Scientist: A phenylalanine juts from a helix of this target, a STAS domain-containing protein from Micrococcales, with aliphatic side chains around it and acidic loops nearby. Our binder is a nanobody, and both chains are numbered sequentially, without an antibody scheme.

Target: MTAHDDGQPAPDGTTAHEVGTDRSNGIGAVSLLTSEVRLRLILSGEVESSLRKELTEAIDDAESTGLPVDVDTRSVTFMDSSVIALLARLAYRRPEQRLRFIDPPDLVRFLLGVTQLGAVVDVLDHDPGFPESSTAYGRPSGL

Starting binder: DVQLQASGGGSVQAGGSLRLSCVASQNILDRYYMGWYRQVPGSQRERVALIGDDLIIYAGSVEGRFTISRDNAKNSIYLQMNNLKPEDSAVYYCRAFRGRDYWGQGTQVTVSS

The predicted pose of the binder on its target:
Amino acid sequence: MTAHDDGQPAPDGTTAHEVGTDRSNGIGAVSLLTSEVRLRLILSGEVESSLRKELTEAIDDAESTGLPVDVDTRSVTFMDSSVIALLARLAYRRPEQRLRFIDPPDLVRFLLGVTQLGAVVDVLDHDPGFPESSTAYGRPSGL
Amino acid sequence: DVQLQASGGGSVQAGGSLRLSCVASQNILDRYYMGWYRQVPGSQRERVALIGDDLIIYAGSVEGRFTISRDNAKNSIYLQMNNLKPEDSAVYYCRAFRGRDYWGQGTQVTVSS
Repeated sequence: MTAHDDGQPAPDGTTAHEVGTDRSNGIGAVSLLTSEVRLRLILSGEVESSLRKELTEAIDDAESTGLPVDVDTRSVTFMDSSVIALLARLAYRRPEQRLRFIDPPDLVRFLLGVTQLGAVVDVLDHDPGFPESSTAYGRPSGL
Repeated sequence: DVQLQASGGGSVQAGGSLRLSCVASQNILDRYYMGWYRQVPGSQRERVALIGDDLIIYAGSVEGRFTISRDNAKNSIYLQMNNLKPEDSAVYYCRAFRGRDYWGQGTQVTVSS
């Protein structure tokens, strides 16, 4: 059973997750994808103080669920200290569910190292995938 | 293409002070992480200080003695080095980083006991 089934009520198509807040200032963006088992915070472009409100709202939404959070910064071209501070707040509040950074670019890896945030998060070298809410039809079940 | 030029090195007795300067060829200070690094021949460069928008970080060995600052109008960063010790002797380099690295030419600091 695939993502094409009765997973999520709002989007009923090839994806099985609800799209969170997606705000853009024309050079950067923040999105929060939701599922029943985890969230994905997606940052892209130049993420800086002009996106602080959007990022704070996405982090607050993520914190309210209590679910594990992945952070996808693969498309980030710049990230300032205010963004690092917000990610750190999220990371330090969940020591049992460490954030997973999905194959972050060199800039983000640098910031994780110099701020010591890297000591309390996991850095993955691959995308582990994001859950779909559809049933297993369309994909062989049990195989 | 960004070019960085470090200056202000020299020889000083232990306990003395020096101020390093690094000037950038372009107006980049508010869009790059900037830092000071040092290297003794045969060793890896080590980070001494880093400055971003509101972010300032020091190596533990220099905290309380060194101060990084910037002047956007002069397109420059500085490293004020107080209470210098012989183990601070090294070539000091400035760095600008925004996914790619730009390095200045080094300036020698020599601290005599």

Colleague: Every structure and outcome here comes from prediction, not from an assay. Each candidate is compared with the parent, the best design so far.

Scientist: In the binder's CDR1, Asp30 has no steady contact, while Tyr33 lies against target Leu107, Phe110 and Leu111 and hydrogen-bonds to the Met79 backbone. Will Asp30 to Ser with Tyr33 to Phe bind worse?

Colleague: Yes, far worse, with no reliable pose predicted. Losing the hydroxyl may matter, but the two changes are confounded.

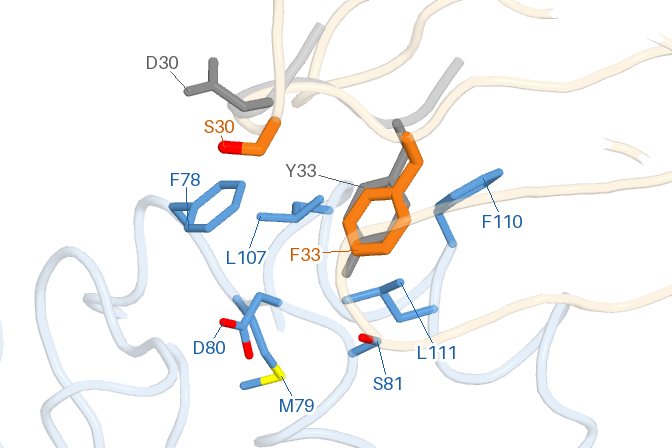
Asp30 to Ser and Tyr33 to Phe near target Met79 and Phe110, with old side chains gray, new ones orange and target residues blue. Dashes in these pictures mark polar contacts in a single prediction; the discussion ignores those that don't recur across predictions.

Scientist: In CDR2, Asp53 hydrogen-bonds to target Ser81 but sits near the like-charged Asp80; Asp54 grazes Ser81. Would you expect Asp53 to Arg with Asp54 to Tyr to help?

Colleague: No, they should hinder engagement severely. The docking becomes uncertain; perhaps the larger side chains crowd this spot.

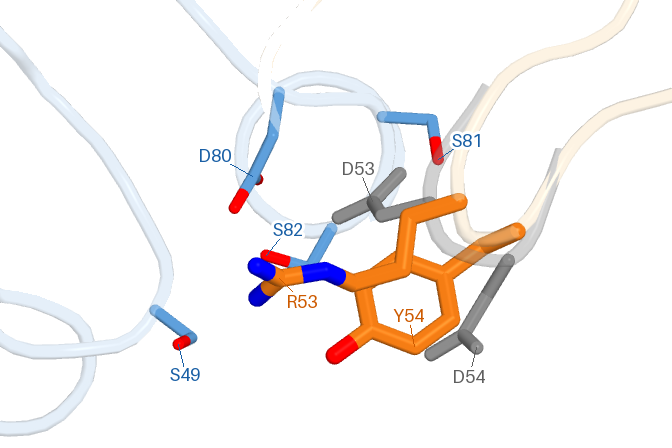
Asp53 to Arg and Asp54 to Tyr near target Asp80 and Ser81.

Scientist: CDR1's Arg31 only brushes target Phe78. Does Arg31 to Met reduce affinity?

Colleague: Yes, predicted affinity falls sharply, and no dependable pose remains. So faint a contact doesn't explain that, though the positive charge might suit the acidic loops.

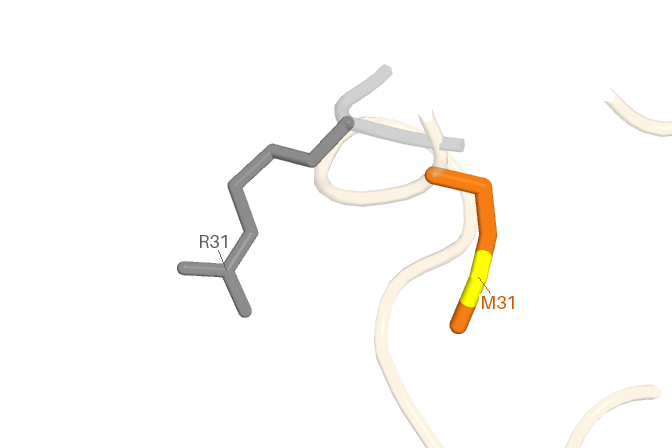
Arg31 to Met, laid onto the parent's pose.

Scientist: CDR3's Phe97 rests on target Leu107 and Phe110. Would Phe97 to Tyr make a stronger or weaker candidate?

Colleague: Stronger, by prediction, so it becomes the parent. The ring keeps both contacts. Binder Tyr33 trades target Leu107 for Phe78, Asp80 and a hydrogen bond to the Ser81 backbone, while binder Asp53 loses its bonds to Ser81. The added hydroxyl may seat the binder differently.

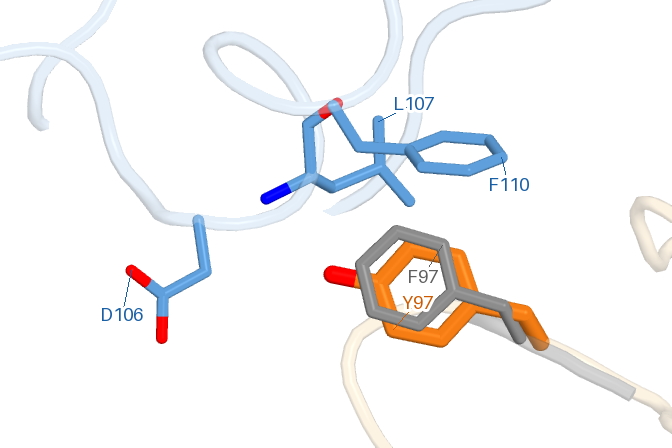
Phe97 to Tyr beside target Leu107 and Phe110.

Scientist: CDR2's Leu55 leans on target Thr115. Estimate whether Leu55 to Ile improves, impairs or maintains binding.

Colleague: It likely impairs it, in the prediction. Isoleucine touches target Ser81 instead of Thr115, so branching nearer the backbone may fit less well.

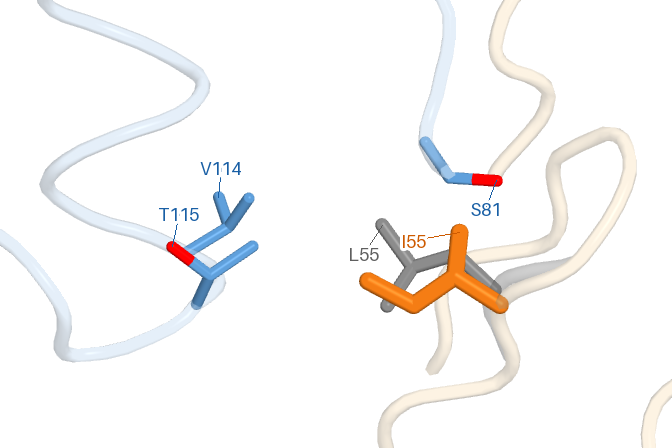
Leu55 to Ile near target Ser81 and Thr115.

Scientist: In this parent, Arg31 forms a salt bridge with target Glu46. Would ordering Arg31 to Trp give me a better binder?

Colleague: No, a much worse one is predicted, without a trustworthy pose. Like methionine, tryptophan has no charge to offer the glutamate.

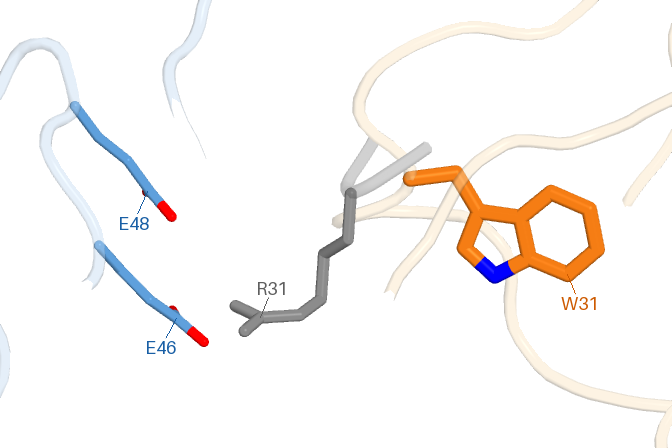
Arg31 to Trp, laid onto the parent's pose, near target Glu46 and Glu48.

Scientist: CDR2's Gly52 makes no lasting contact, and Asp53 still sits near target Asp80. Will Gly52 to Val with Asp53 to Ser bind worse?

Colleague: No, predicted binding improves, and both changes carry forward. Val52 reaches target Leu111, while Ser53 nestles against Asp80 and Ser81, hydrogen-bonding to the latter's backbone. Binder Tyr33 returns to target Leu107, leaving Asp80 and Ser81, and binder Leu55 leaves Thr115. Added hydrophobic contact and relief of charge repulsion could both contribute.

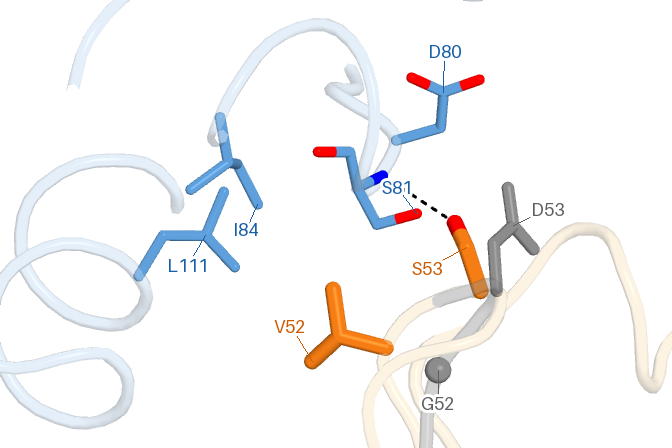
Gly52 to Val and Asp53 to Ser near target Asp80, Ser81 and Leu111.

Scientist: Tyr33 now touches target Phe78, Leu107, Phe110 and Leu111, and bonds to the Met79 backbone. Would you expect Tyr33 to Phe alone to help?

Colleague: No, it should greatly hinder engagement; the model cannot place the binder with confidence. Only the hydroxyl is removed, which suggests its hydrogen bond anchors the ring.

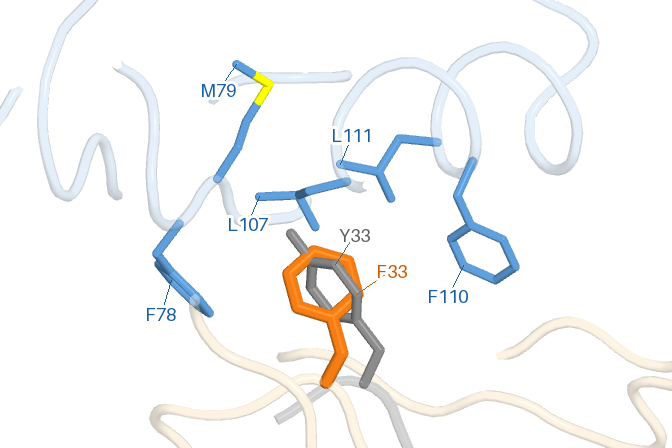
Tyr33 to Phe near target Phe78, Met79 and Phe110.

Scientist: Tyr97 contacts target Leu107 and Phe110 and, in this parent, hydrogen-bonds to the Leu107 backbone. Does Tyr97 to Leu reduce affinity?

Colleague: Yes, computed affinity drops steeply. Leucine touches both residues but lacks the hydrogen bond, and a new salt bridge from binder Arg98 to target Glu48 doesn't compensate. Hydrophobicity alone seems insufficient here.

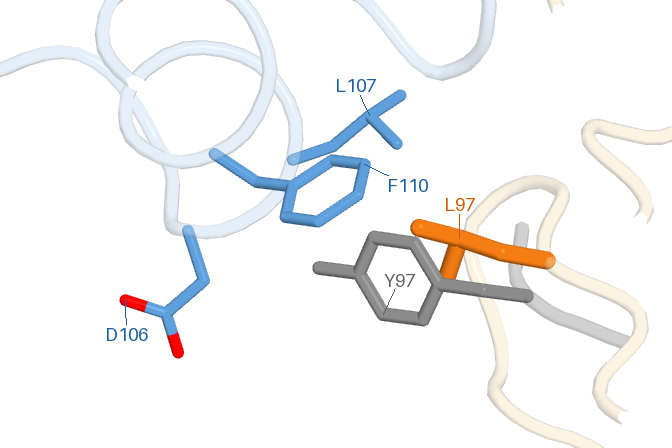
Tyr97 to Leu beside target Leu107 and Phe110.

Scientist: In CDR2, Leu50 meets target Phe110 and Val114, and Ile57 meets Val114 and Thr115. Is Leu50 to Phe with Ile57 to Met stronger or weaker?

Colleague: Much weaker, with no credible pose computed. A ring may be too bulky against this helix, though either change could be responsible.

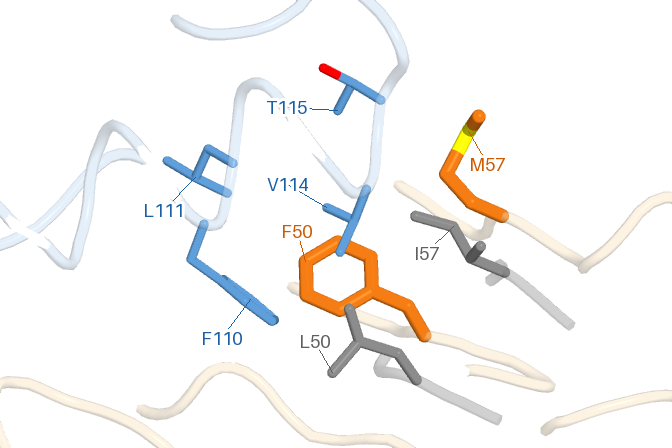
Leu50 to Phe and Ile57 to Met near target Phe110, Val114 and Thr115.

Scientist: Estimate the effect of Ile57 to Leu, at that same contact with target Val114 and Thr115.

Colleague: It likely maintains predicted binding, and the parent stays. Leucine keeps Val114 and lets go of Thr115, suggesting that the latter contact is dispensable here.

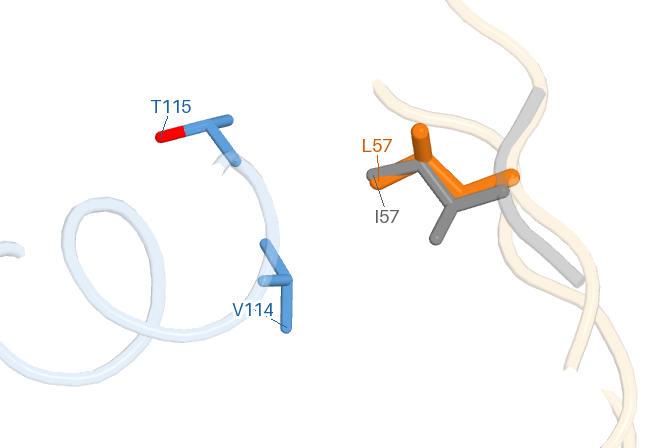
Ile57 to Leu beside target Val114 and Thr115.

Scientist: Arg31 still pairs with target Glu46. Would ordering Arg31 to Tyr give me a better binder?

Colleague: No, a far worse one is expected, and its placement is unresolved. A polar hydroxyl apparently cannot stand in for the positive charge.

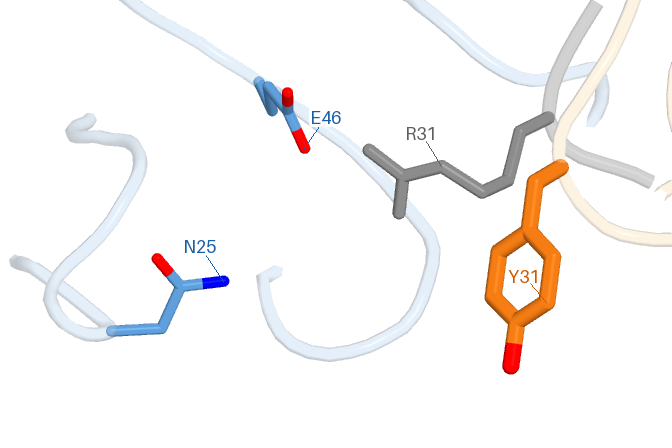
Arg31 to Tyr near target Asn25 and Glu46.

Scientist: Tyr33 bridges the target's Phe78–Met79 loop and its Phe110 helix. Is Tyr33 to Ile going to bind worse?

Colleague: Yes, far worse, with no convincing pose predicted. Isoleucine lacks both the broad ring and the hydrogen-bond donor, so it probably cannot tie the two together.

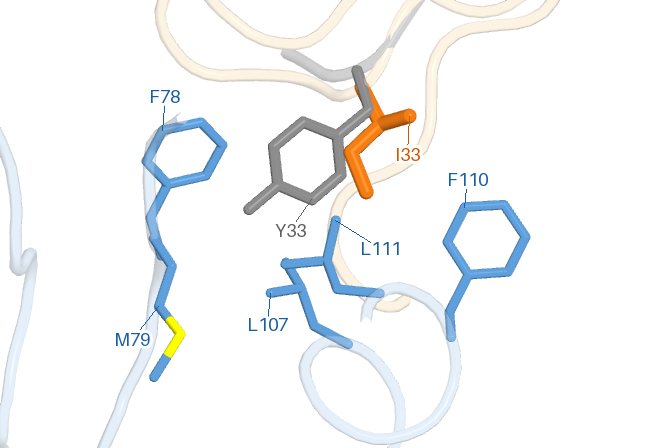
Tyr33 to Ile near target Met79, Leu107 and Phe110.

Scientist: Leu55 now just skims target Ser81, while CDR3's Arg98 lies against Phe78 and salt-bridges to Glu46. Would you expect Leu55 to Pro with Arg98 to Met to help?

Colleague: No, they should hinder engagement badly, and the modelled pose is unreliable. Methionine forfeits the salt bridge and proline may distort CDR2; their effects can't be separated.

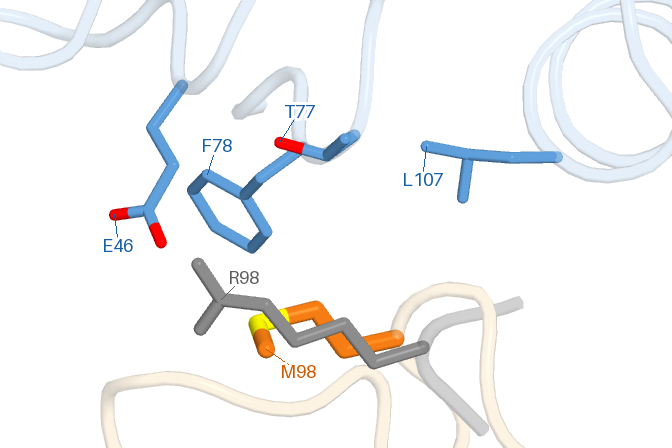
Arg98 to Met near target Glu46, Thr77 and Phe78.

Scientist: CDR2's Ile56 has no consistent contact with the target. Does Ile56 to Tyr reduce affinity?

Colleague: No, predicted affinity rises, making this the parent. Tyr56 makes no steady contact either, though binder Arg98 gains a hydrogen bond to the target's Thr77 backbone. Any benefit seems indirect, and the contacts don't reveal how it arises.

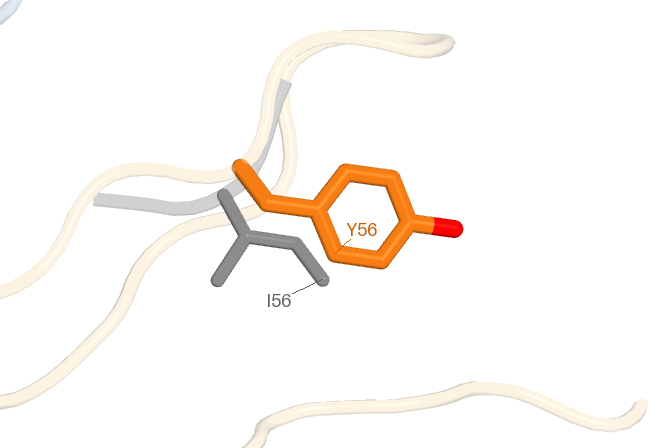
Ile56 to Tyr, with no target residue close enough to draw.

Scientist: Here Arg31 only grazes target Phe78, and Tyr97 rests on Leu107 and Phe110. Is Arg31 to Ser with Tyr97 to Phe stronger or weaker?

Colleague: Far weaker, by prediction. The contacts look unchanged and offer no explanation, but removing this charge or this hydroxyl fits the earlier comparisons.

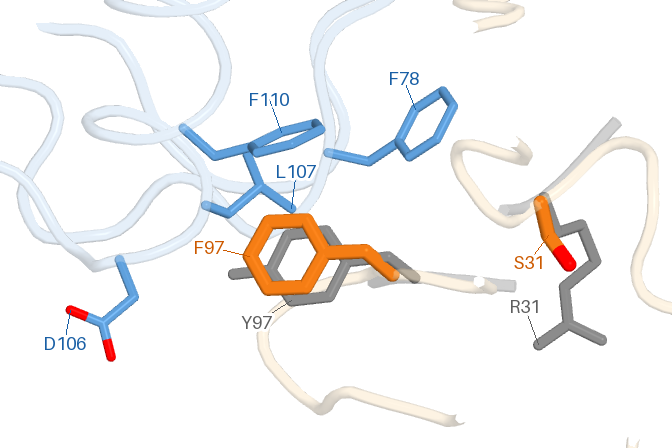
Arg31 to Ser and Tyr97 to Phe near target Phe78, Leu107 and Phe110.

Scientist: Tyr33 retains its hydrophobic neighbours and its bond to target Met79. Estimate the effect of Tyr33 to Trp.

Colleague: It likely impairs predicted binding, though less than phenylalanine or isoleucine. Tryptophan keeps those contacts, including the hydrogen bond, but the pose shifts: binder Arg47 and Leu50 lose target Val114, while Arg47 and Ile57 gain Phe110. The larger ring probably displaces the binder.

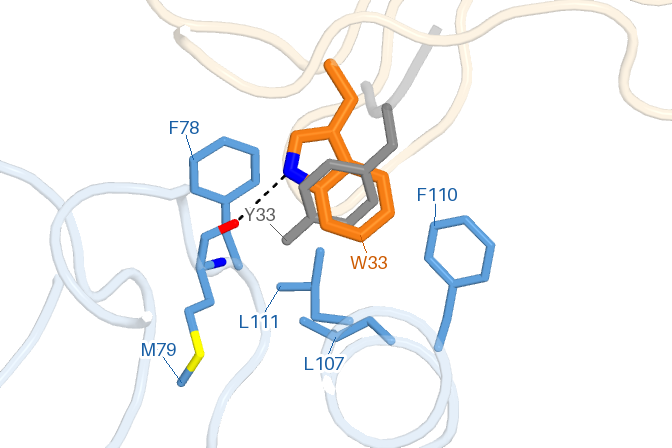
Tyr33 to Trp near target Met79, Phe110 and Leu111.

Scientist: Leu50 covers target Phe110 and Val114; Tyr97 covers Leu107 and Phe110. Would ordering Leu50 to His with Tyr97 to Thr give me a better binder?

Colleague: No, a much worse one is predicted. His50 keeps only Phe110, and Thr97 merely brushes target Phe78. Binder Arg98 loses its Thr77 bond and its packing against Glu46, although Arg31 gains a salt bridge to target Glu48. Together, the changes probably leave the hydrophobic helix poorly covered.

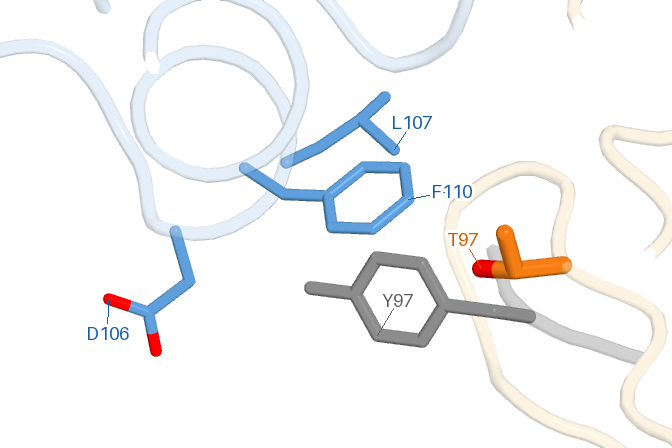
Tyr97 to Thr near target Leu107 and Phe110.

Scientist: Which design comes out best?

Colleague: The one combining Phe97 to Tyr, Gly52 to Val, Asp53 to Ser and Ile56 to Tyr. It is predicted to bind far better than the start, with a confidently modelled interface.

Final binder: DVQLQASGGGSVQAGGSLRLSCVASQNILDRYYMGWYRQVPGSQRERVALIVSDLYIYAGSVEGRFTISRDNAKNSIYLQMNNLKPEDSAVYYCRAYRGRDYWGQGTQVTVSS

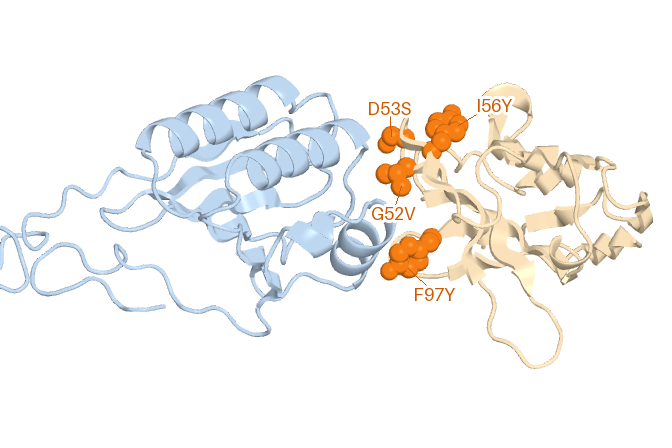
The final complex, with the target pale blue, the binder pale orange and changed side chains as orange spheres.

Scientist: So what does this target want?

Colleague: The predictions favor two binder tyrosines around target Phe110: Tyr33, also bonding to the Met79 backbone, and Tyr97, against Leu107. Aliphatic side chains cover the rest of that helix, with Leu50 and either isoleucine or leucine at 57 on target Val114, beside framework Arg47. Binder Val52 on target Leu111 and the small, neutral Ser53 by Asp80 are favored as a pair, and Tyr56 seems to help indirectly. Keep binder Arg31 and Arg98 near the acidic Glu46. Avoid neutralizing Arg31, removing either interface tyrosine's hydroxyl or enlarging Tyr33, and be wary of bulk at binder positions 50, 53 and 54.